# Shaping a nanobody against a glycoside hydrolase family 65 protein

The surface this nanobody covers is a patch of β-strands bordered by loops, where a tryptophan and small hydrophobic side chains lie among polar and charged ones. It belongs to the target, a bacterial glycoside hydrolase family 65 C-terminal domain-containing protein, of which this sequence may be a single domain.

Target sequence: MAPHVGRGGWTWYTGSAGWMYRFVVESLLGLRLEGNRLRIEPCLPADWKAFTVHYRFRETVYHIVVQLIPPASSDQRLSVDGHDEAGMAVQLVDDRLEHWVKVRVQAVSP

Starting nanobody: QVQLVESGGGLVQPGRSLRLSCAASGYTDPDNVSAWYRQAPGKQRELVASIDFLDNPLYADSVKGRFTISRDNGKNTVYLQMNSLKPEDTAVYYCNVDFGKYWGQGTQVTVSS

Here is the predicted structure of the unmutated complex.
Amino acid sequence: MAPHVGRGGWTWYTGSAGWMYRFVVESLLGLRLEGNRLRIEPCLPADWKAFTVHYRFRETVYHIVVQLIPPASSDQRLSVDGHDEAGMAVQLVDDRLEHWVKVRVQAVSP
Amino acid sequence: QVQLVESGGGLVQPGRSLRLSCAASGYTDPDNVSAWYRQAPGKQRELVASIDFLDNPLYADSVKGRFTISRDNGKNTVYLQMNSLKPEDTAVYYCNVDFGKYWGQGTQVTVSS
């Protein structure tokens, strides 16, 4: 599935290729699953601005929207369903609901 | 205080169209995600459509090609255009904004002859 270029961002539609989906997400976008804890540590330049990943965990979907902020910004944060988390990781649960994850994370310096 | 005002629901015949609106007040974050969900009696709530702050939409398979999500940032309003309505679309439709943080009270859509 190709990214949608030229509209101010990238959206990844990854619903049907399970092992490839996970491999791409961990290797390309910096989303790493450790047990049931998903860490979000992209190593991307600011030119990407933002990206969206619809992450399936068993019967539960996490809609993850990552906004890349300037390297000098101190406003890194992650929230799940409007509630801030202490770190840059999501504790995944299989509650068969849909969850929204808002991530603001520093871009890498050029 | 954030308030969401939903409108546009009602009773319609199959094949007709409705346009739902969700006007937000007390909320001005341009980096938000807005979505429409629906819940029919005896069924799980399901995502119908979402639109991110880059105007990228996402649709449930059951509504692709028939429903269109859009927004007007000048009016702080999110829309759901529902064409070719079917009885299976009968549900309470809920809007939410800011990544699911704020929800409306819901509006009934009934598709019946």

Every structure and binding outcome here is computed, and none is measured. Residues are numbered sequentially along each chain, without an antibody numbering scheme.

At the start, the binder's V33, Y37, S50 and F99 gather around target W100, while binder F53 rests on target A50 and V65. Each design makes one mutation in the parent sequence, meaning the best sequence so far.

## L58I

True or false: with L58I, is the nanobody predicted to bind less well than the parent sequence?

Result: False; it is predicted to bind about as well. In CDR2, leucine lies against target H54 and H63, whereas isoleucine keeps only H54. The two side chains are equally large and both hydrophobic, and the H63 contact appears dispensable at this position. The parent sequence keeps L58.

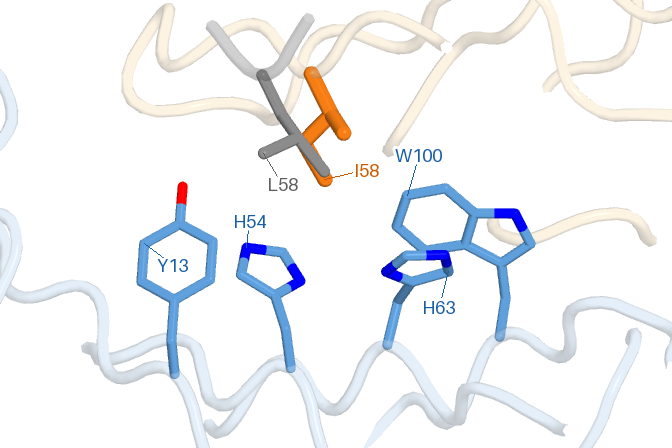
L58I near target Y13, H54, H63 and W100, with the old side chain in gray, the new one in orange and target residues in blue. These views use one predicted model apiece and draw its polar contacts as dashes; the text follows the consensus of the predictions, so the two can differ.

## F99R

Is the F99R design a predicted improvement over the parent sequence?

Result: No, it is a predicted step backward. This CDR3 phenylalanine nestles against target V65, W100 and K102, and with arginine the binder has no reliable placement. A positive charge probably suits neither the hydrophobic patch nor the neighboring lysine. F99 stays.

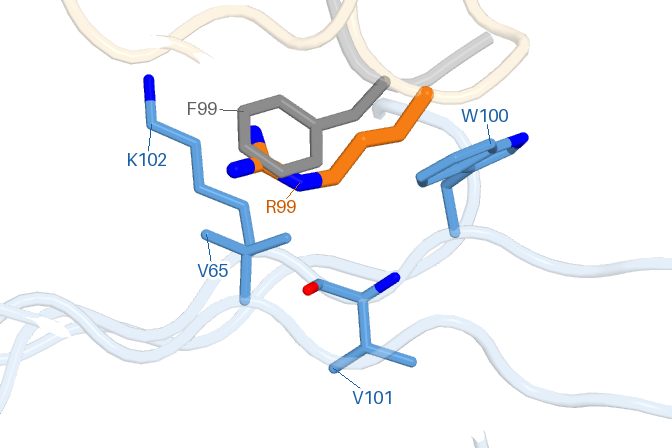
F99R overlaid on the parent's pose, with target V65, W100, V101 and K102.

## A35M

Is the A35M design likely to gain or lose affinity for the target?

Result: It is likely to gain affinity. Alanine at this CDR1 position makes no consistent contact, but methionine reaches target W100. Its flexible, nonpolar side chain plausibly fills space beside the indole ring. A35M is carried forward.

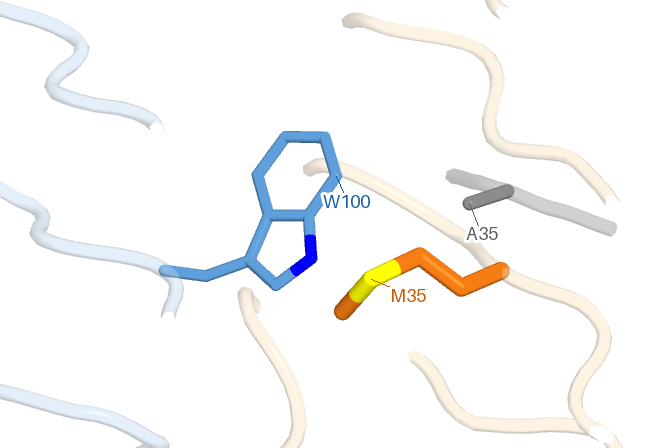
A35M beside target W100.

## L54N

Suppose a binder must be at least as good as the parent sequence. Is L54N expected to clear that bar?

Result: No, it is expected to fall short. The CDR2 leucine touches target G8, while asparagine finds no stable partner. Elsewhere, binder K101 loses its contact with target G82. A polar amide may suit this spot less well than a hydrophobic group, though the distant change could also matter. L54 is retained.

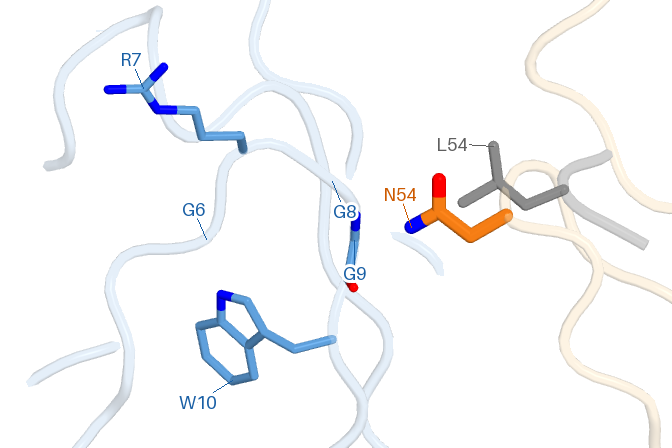
L54N alongside target G6, R7, G8, G9 and W10.

## S50F

Does S50F make the modelled binder less effective at binding the target?

Result: Yes, it is predicted to be far less effective. The small CDR2 serine sits against target W100, and the phenylalanine design yields no trustworthy complex. Aromatic rings often pair well with tryptophan, but there is probably no room for one here. The mutation is dropped.

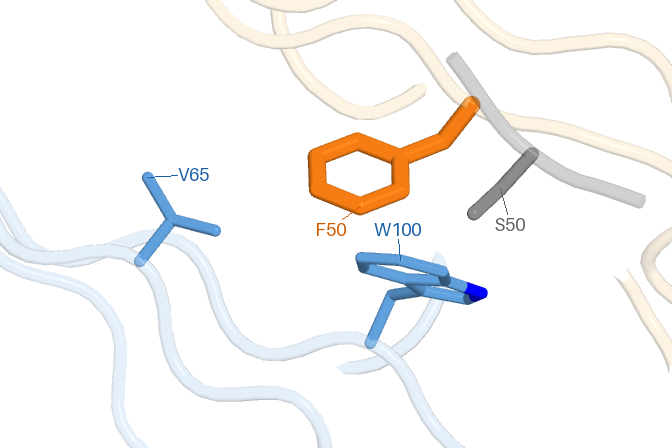
S50F with target V65 and W100.

## S50Y

True or false: with S50Y, does predicted binding fall below that of the parent sequence?

Result: True, and by a wide margin. Where serine meets target W100, tyrosine leaves the binding arrangement uncertain. Having a hydroxyl, as serine does, fails to rescue the ring, which suggests that bulk is the problem with both aromatic replacements. S50 stays.

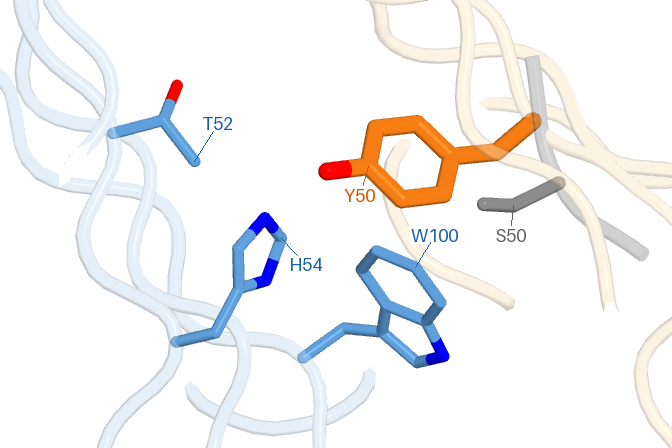
S50Y with target T52, H54 and W100.

## K101R

Does K101R improve on the predicted binding of the parent sequence?

Result: Yes, it is a predicted improvement. The CDR3 lysine simply rests on target G82. Arginine keeps that contact, hydrogen-bonds to the G82 backbone and forms a salt bridge with target D84. Its broad guanidinium group can serve several partners at once, which apparently outweighs losses elsewhere: binder Y37 gives up its hydrogen bond to target W100, and binder L54 its contact with target G8. K101R joins A35M in the parent sequence.

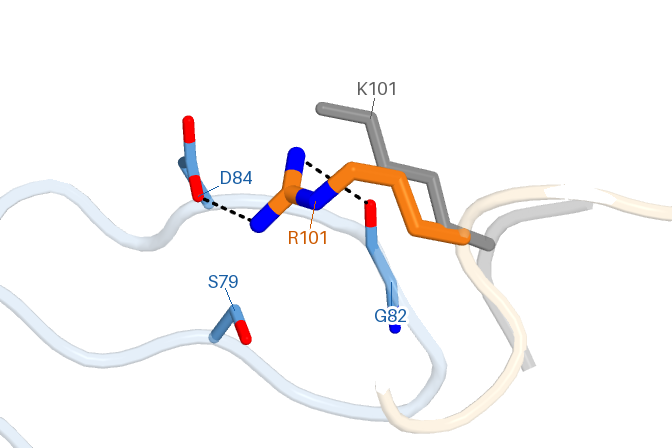
K101R near target S79, G82 and D84.

## D29E

Should D29E be expected to raise or lower affinity?

Result: Likely neither; predicted affinity holds. Aspartate in CDR1 forms a salt bridge with target K102. The longer glutamate pairs with both K102 and target R77, and binder L47 gains contact with target W100. These additions bring no clear benefit, perhaps because water competes well for such charged groups. D29 is kept.

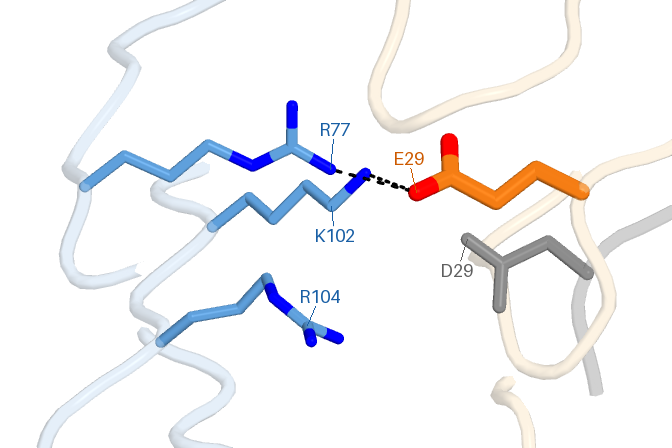
D29E with target R77, K102 and R104.

## R101S

Is the R101S design predicted to be at least as good as the parent sequence?

Result: No, it falls far short in the prediction. Arginine engages target G82 and D84, whereas the serine design settles into no dependable pose. Serine is short and neutral, so it probably cannot bridge to that target loop. R101 remains.

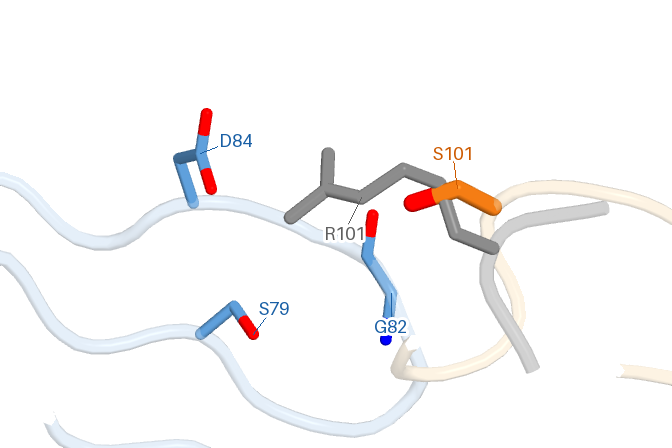
R101S overlaid on the parent's pose, with target S79, G82 and D84.

## R101N

Does R101N leave the binder less effective in the prediction?

Result: Yes, much less effective. Arginine's links to target G82 and D84 give way to a complex that cannot be modelled with confidence. Asparagine can donate hydrogen bonds, but that seems insufficient without length or positive charge. The parent sequence is unchanged.

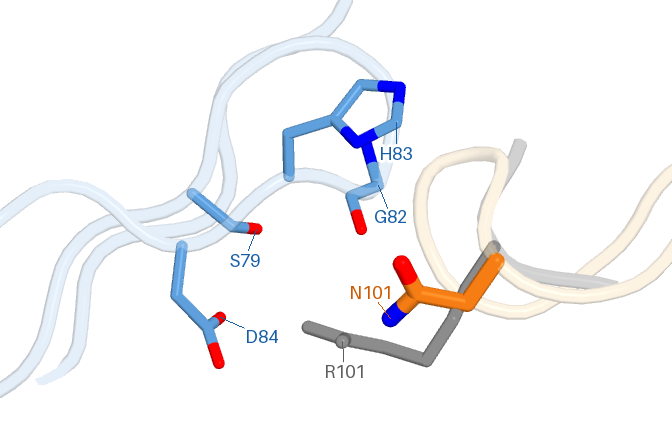
R101N overlaid on the parent's pose, with target S79, G82, H83 and D84.

## R101D

True or false: is R101D expected to weaken binding relative to the parent sequence?

Result: True; predicted binding is far weaker. Aspartate puts a negative charge where arginine pairs with target D84, and no reliable pose emerges. Repulsion may contribute, but neutral serine and asparagine also fare very badly, so losing a long, positive side chain is the likelier common cause. R101 stays.

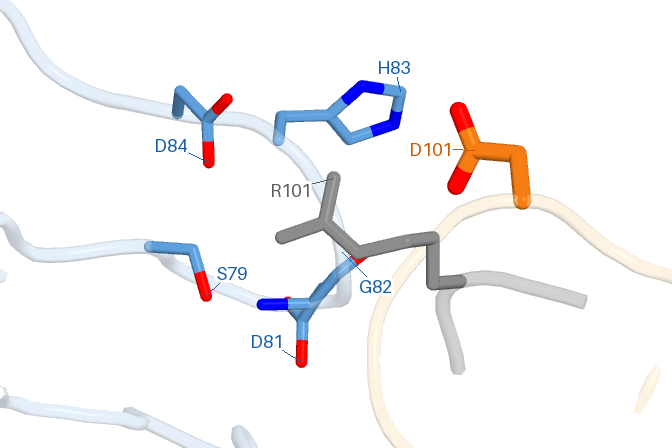
R101D overlaid on the parent's pose, with target S79, D81, G82, H83 and D84.

## F99W

Is F99W an advance on the parent sequence in modelled binding?

Result: No, it is a large predicted step backward. In the current parent, phenylalanine fits against target V65, W100, V101 and K102, and its backbone hydrogen-bonds to that of target G82. With tryptophan, the binder's placement is uncertain. Taken with F99R, this suggests a site that needs phenylalanine's size and shape as well as its hydrophobicity. F99 is retained.

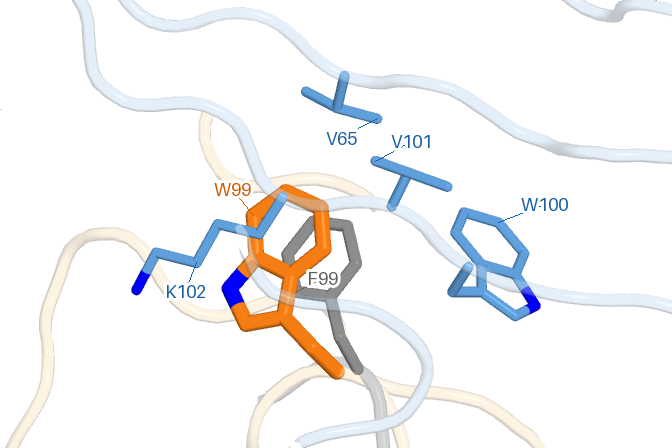
F99W among target V65, W100, V101 and K102.

## V33G

Is affinity likely to rise or fall with V33G?

Result: It is likely to fall. The CDR1 valine leans on target W100, and glycine has no side chain to replace it. Binder F99 also loses its contact with target V101 and its backbone hydrogen bond to target G82. New contacts, from binder L54 to target G9 and binder L58 to target W100, do not compensate. Valine may help seat the wider interface, and it stays.

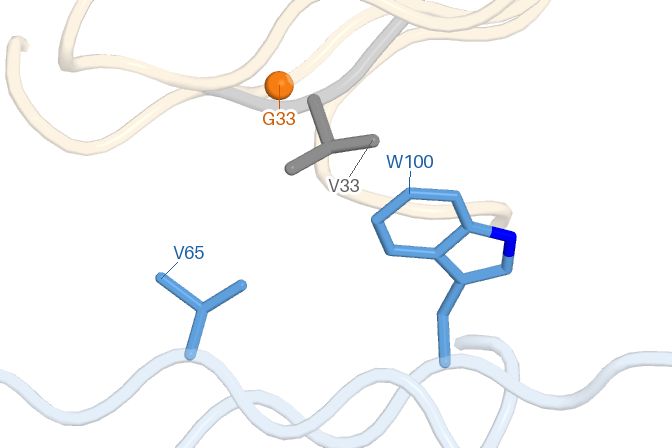
V33G near target V65 and W100.

## D31I

With the parent sequence as the bar, is D31I predicted to clear it?

Result: Yes, and it is predicted to surpass it. The CDR1 aspartate both touches and hydrogen-bonds to target Q67. Isoleucine keeps the touch without the bond, while binder L47 gains contact with target W100. A nonpolar side chain may be easier to bury here than a carboxylate, which must shed water. D31I is carried forward with A35M and K101R.

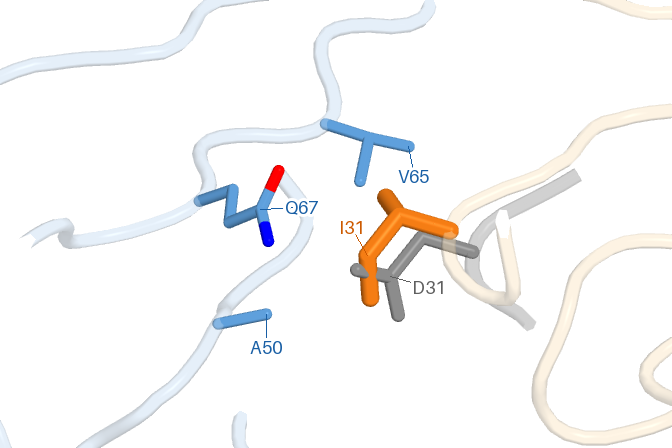
D31I with target A50, V65 and Q67.

## D98N

Is D98N predicted to make the binder less effective?

Result: Yes, far less effective in the model. In the parent sequence, this CDR3 aspartate forms a salt bridge with target K102, and the asparagine design has no convincing bound arrangement. Since the two side chains are nearly the same size, the charge is probably what matters. D98 is kept.

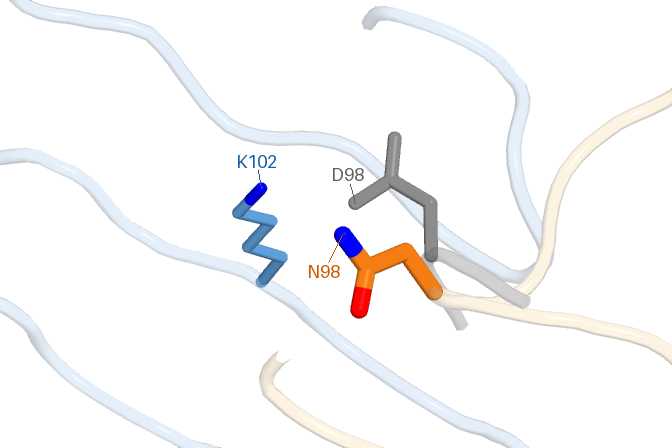
D98N overlaid on the parent's pose, beside target K102.

## L54I

True or false: with L54I, is the nanobody expected to bind less well than the parent sequence?

Result: False; predicted binding is about the same. Leucine now lies against target R7 and G8, while isoleucine makes no lasting contact. Asparagine also loses contact here yet fares worse, so this position's contacts alone do not explain the outcomes. Hydrophobic character may count, although the two designs have different parents. L54 stays.

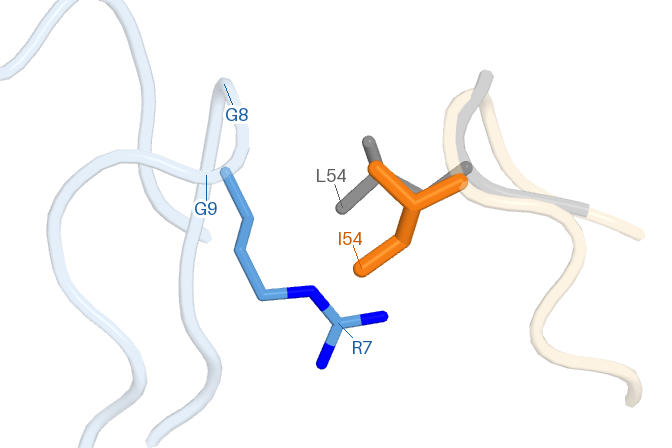
L54I alongside target R7, G8 and G9.

## D31I+A35M+K101R

The best design overall combines D31I+A35M+K101R. It is predicted to bind far better than the starting nanobody, and its interface is modelled with confidence.

Final sequence: QVQLVESGGGLVQPGRSLRLSCAASGYTDPINVSMWYRQAPGKQRELVASIDFLDNPLYADSVKGRFTISRDNGKNTVYLQMNSLKPEDTAVYYCNVDFGRYWGQGTQVTVSS

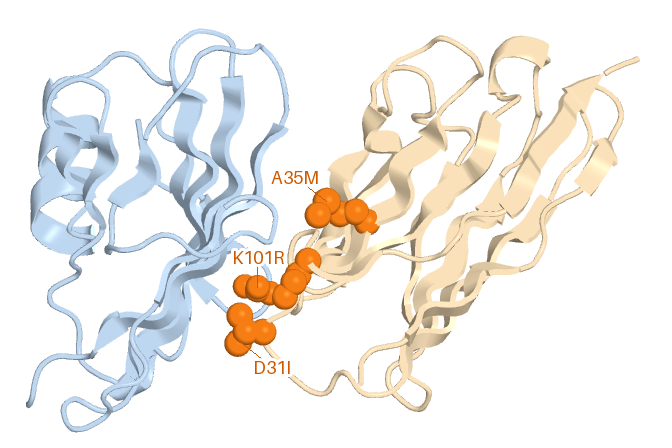
The whole final complex, with the target in pale blue, the binder in pale orange and the D31I+A35M+K101R side chains as orange spheres.

## What does this target want from a binder?

The predictions favor a close-fitting, largely hydrophobic surround for target W100. On the binder, that means valine at 33, methionine's reach at 35, a small residue such as serine at 50, and phenylalanine at 99, which also covers target V65, V101 and K102. Beside target Q67, they prefer isoleucine to aspartate at binder position 31.

They also favor complementary charges in CDR3: binder D98 facing target K102, and a long, positive side chain at binder position 101, with arginine the best of those tried, facing target G82 and D84.

The conservative binder mutations D29E, L54I and L58I make little predicted difference. The changes to avoid are aromatic bulk at 50, arginine or tryptophan at 99, glycine at 33, asparagine at 54 or 98, and short neutral or acidic side chains at 101.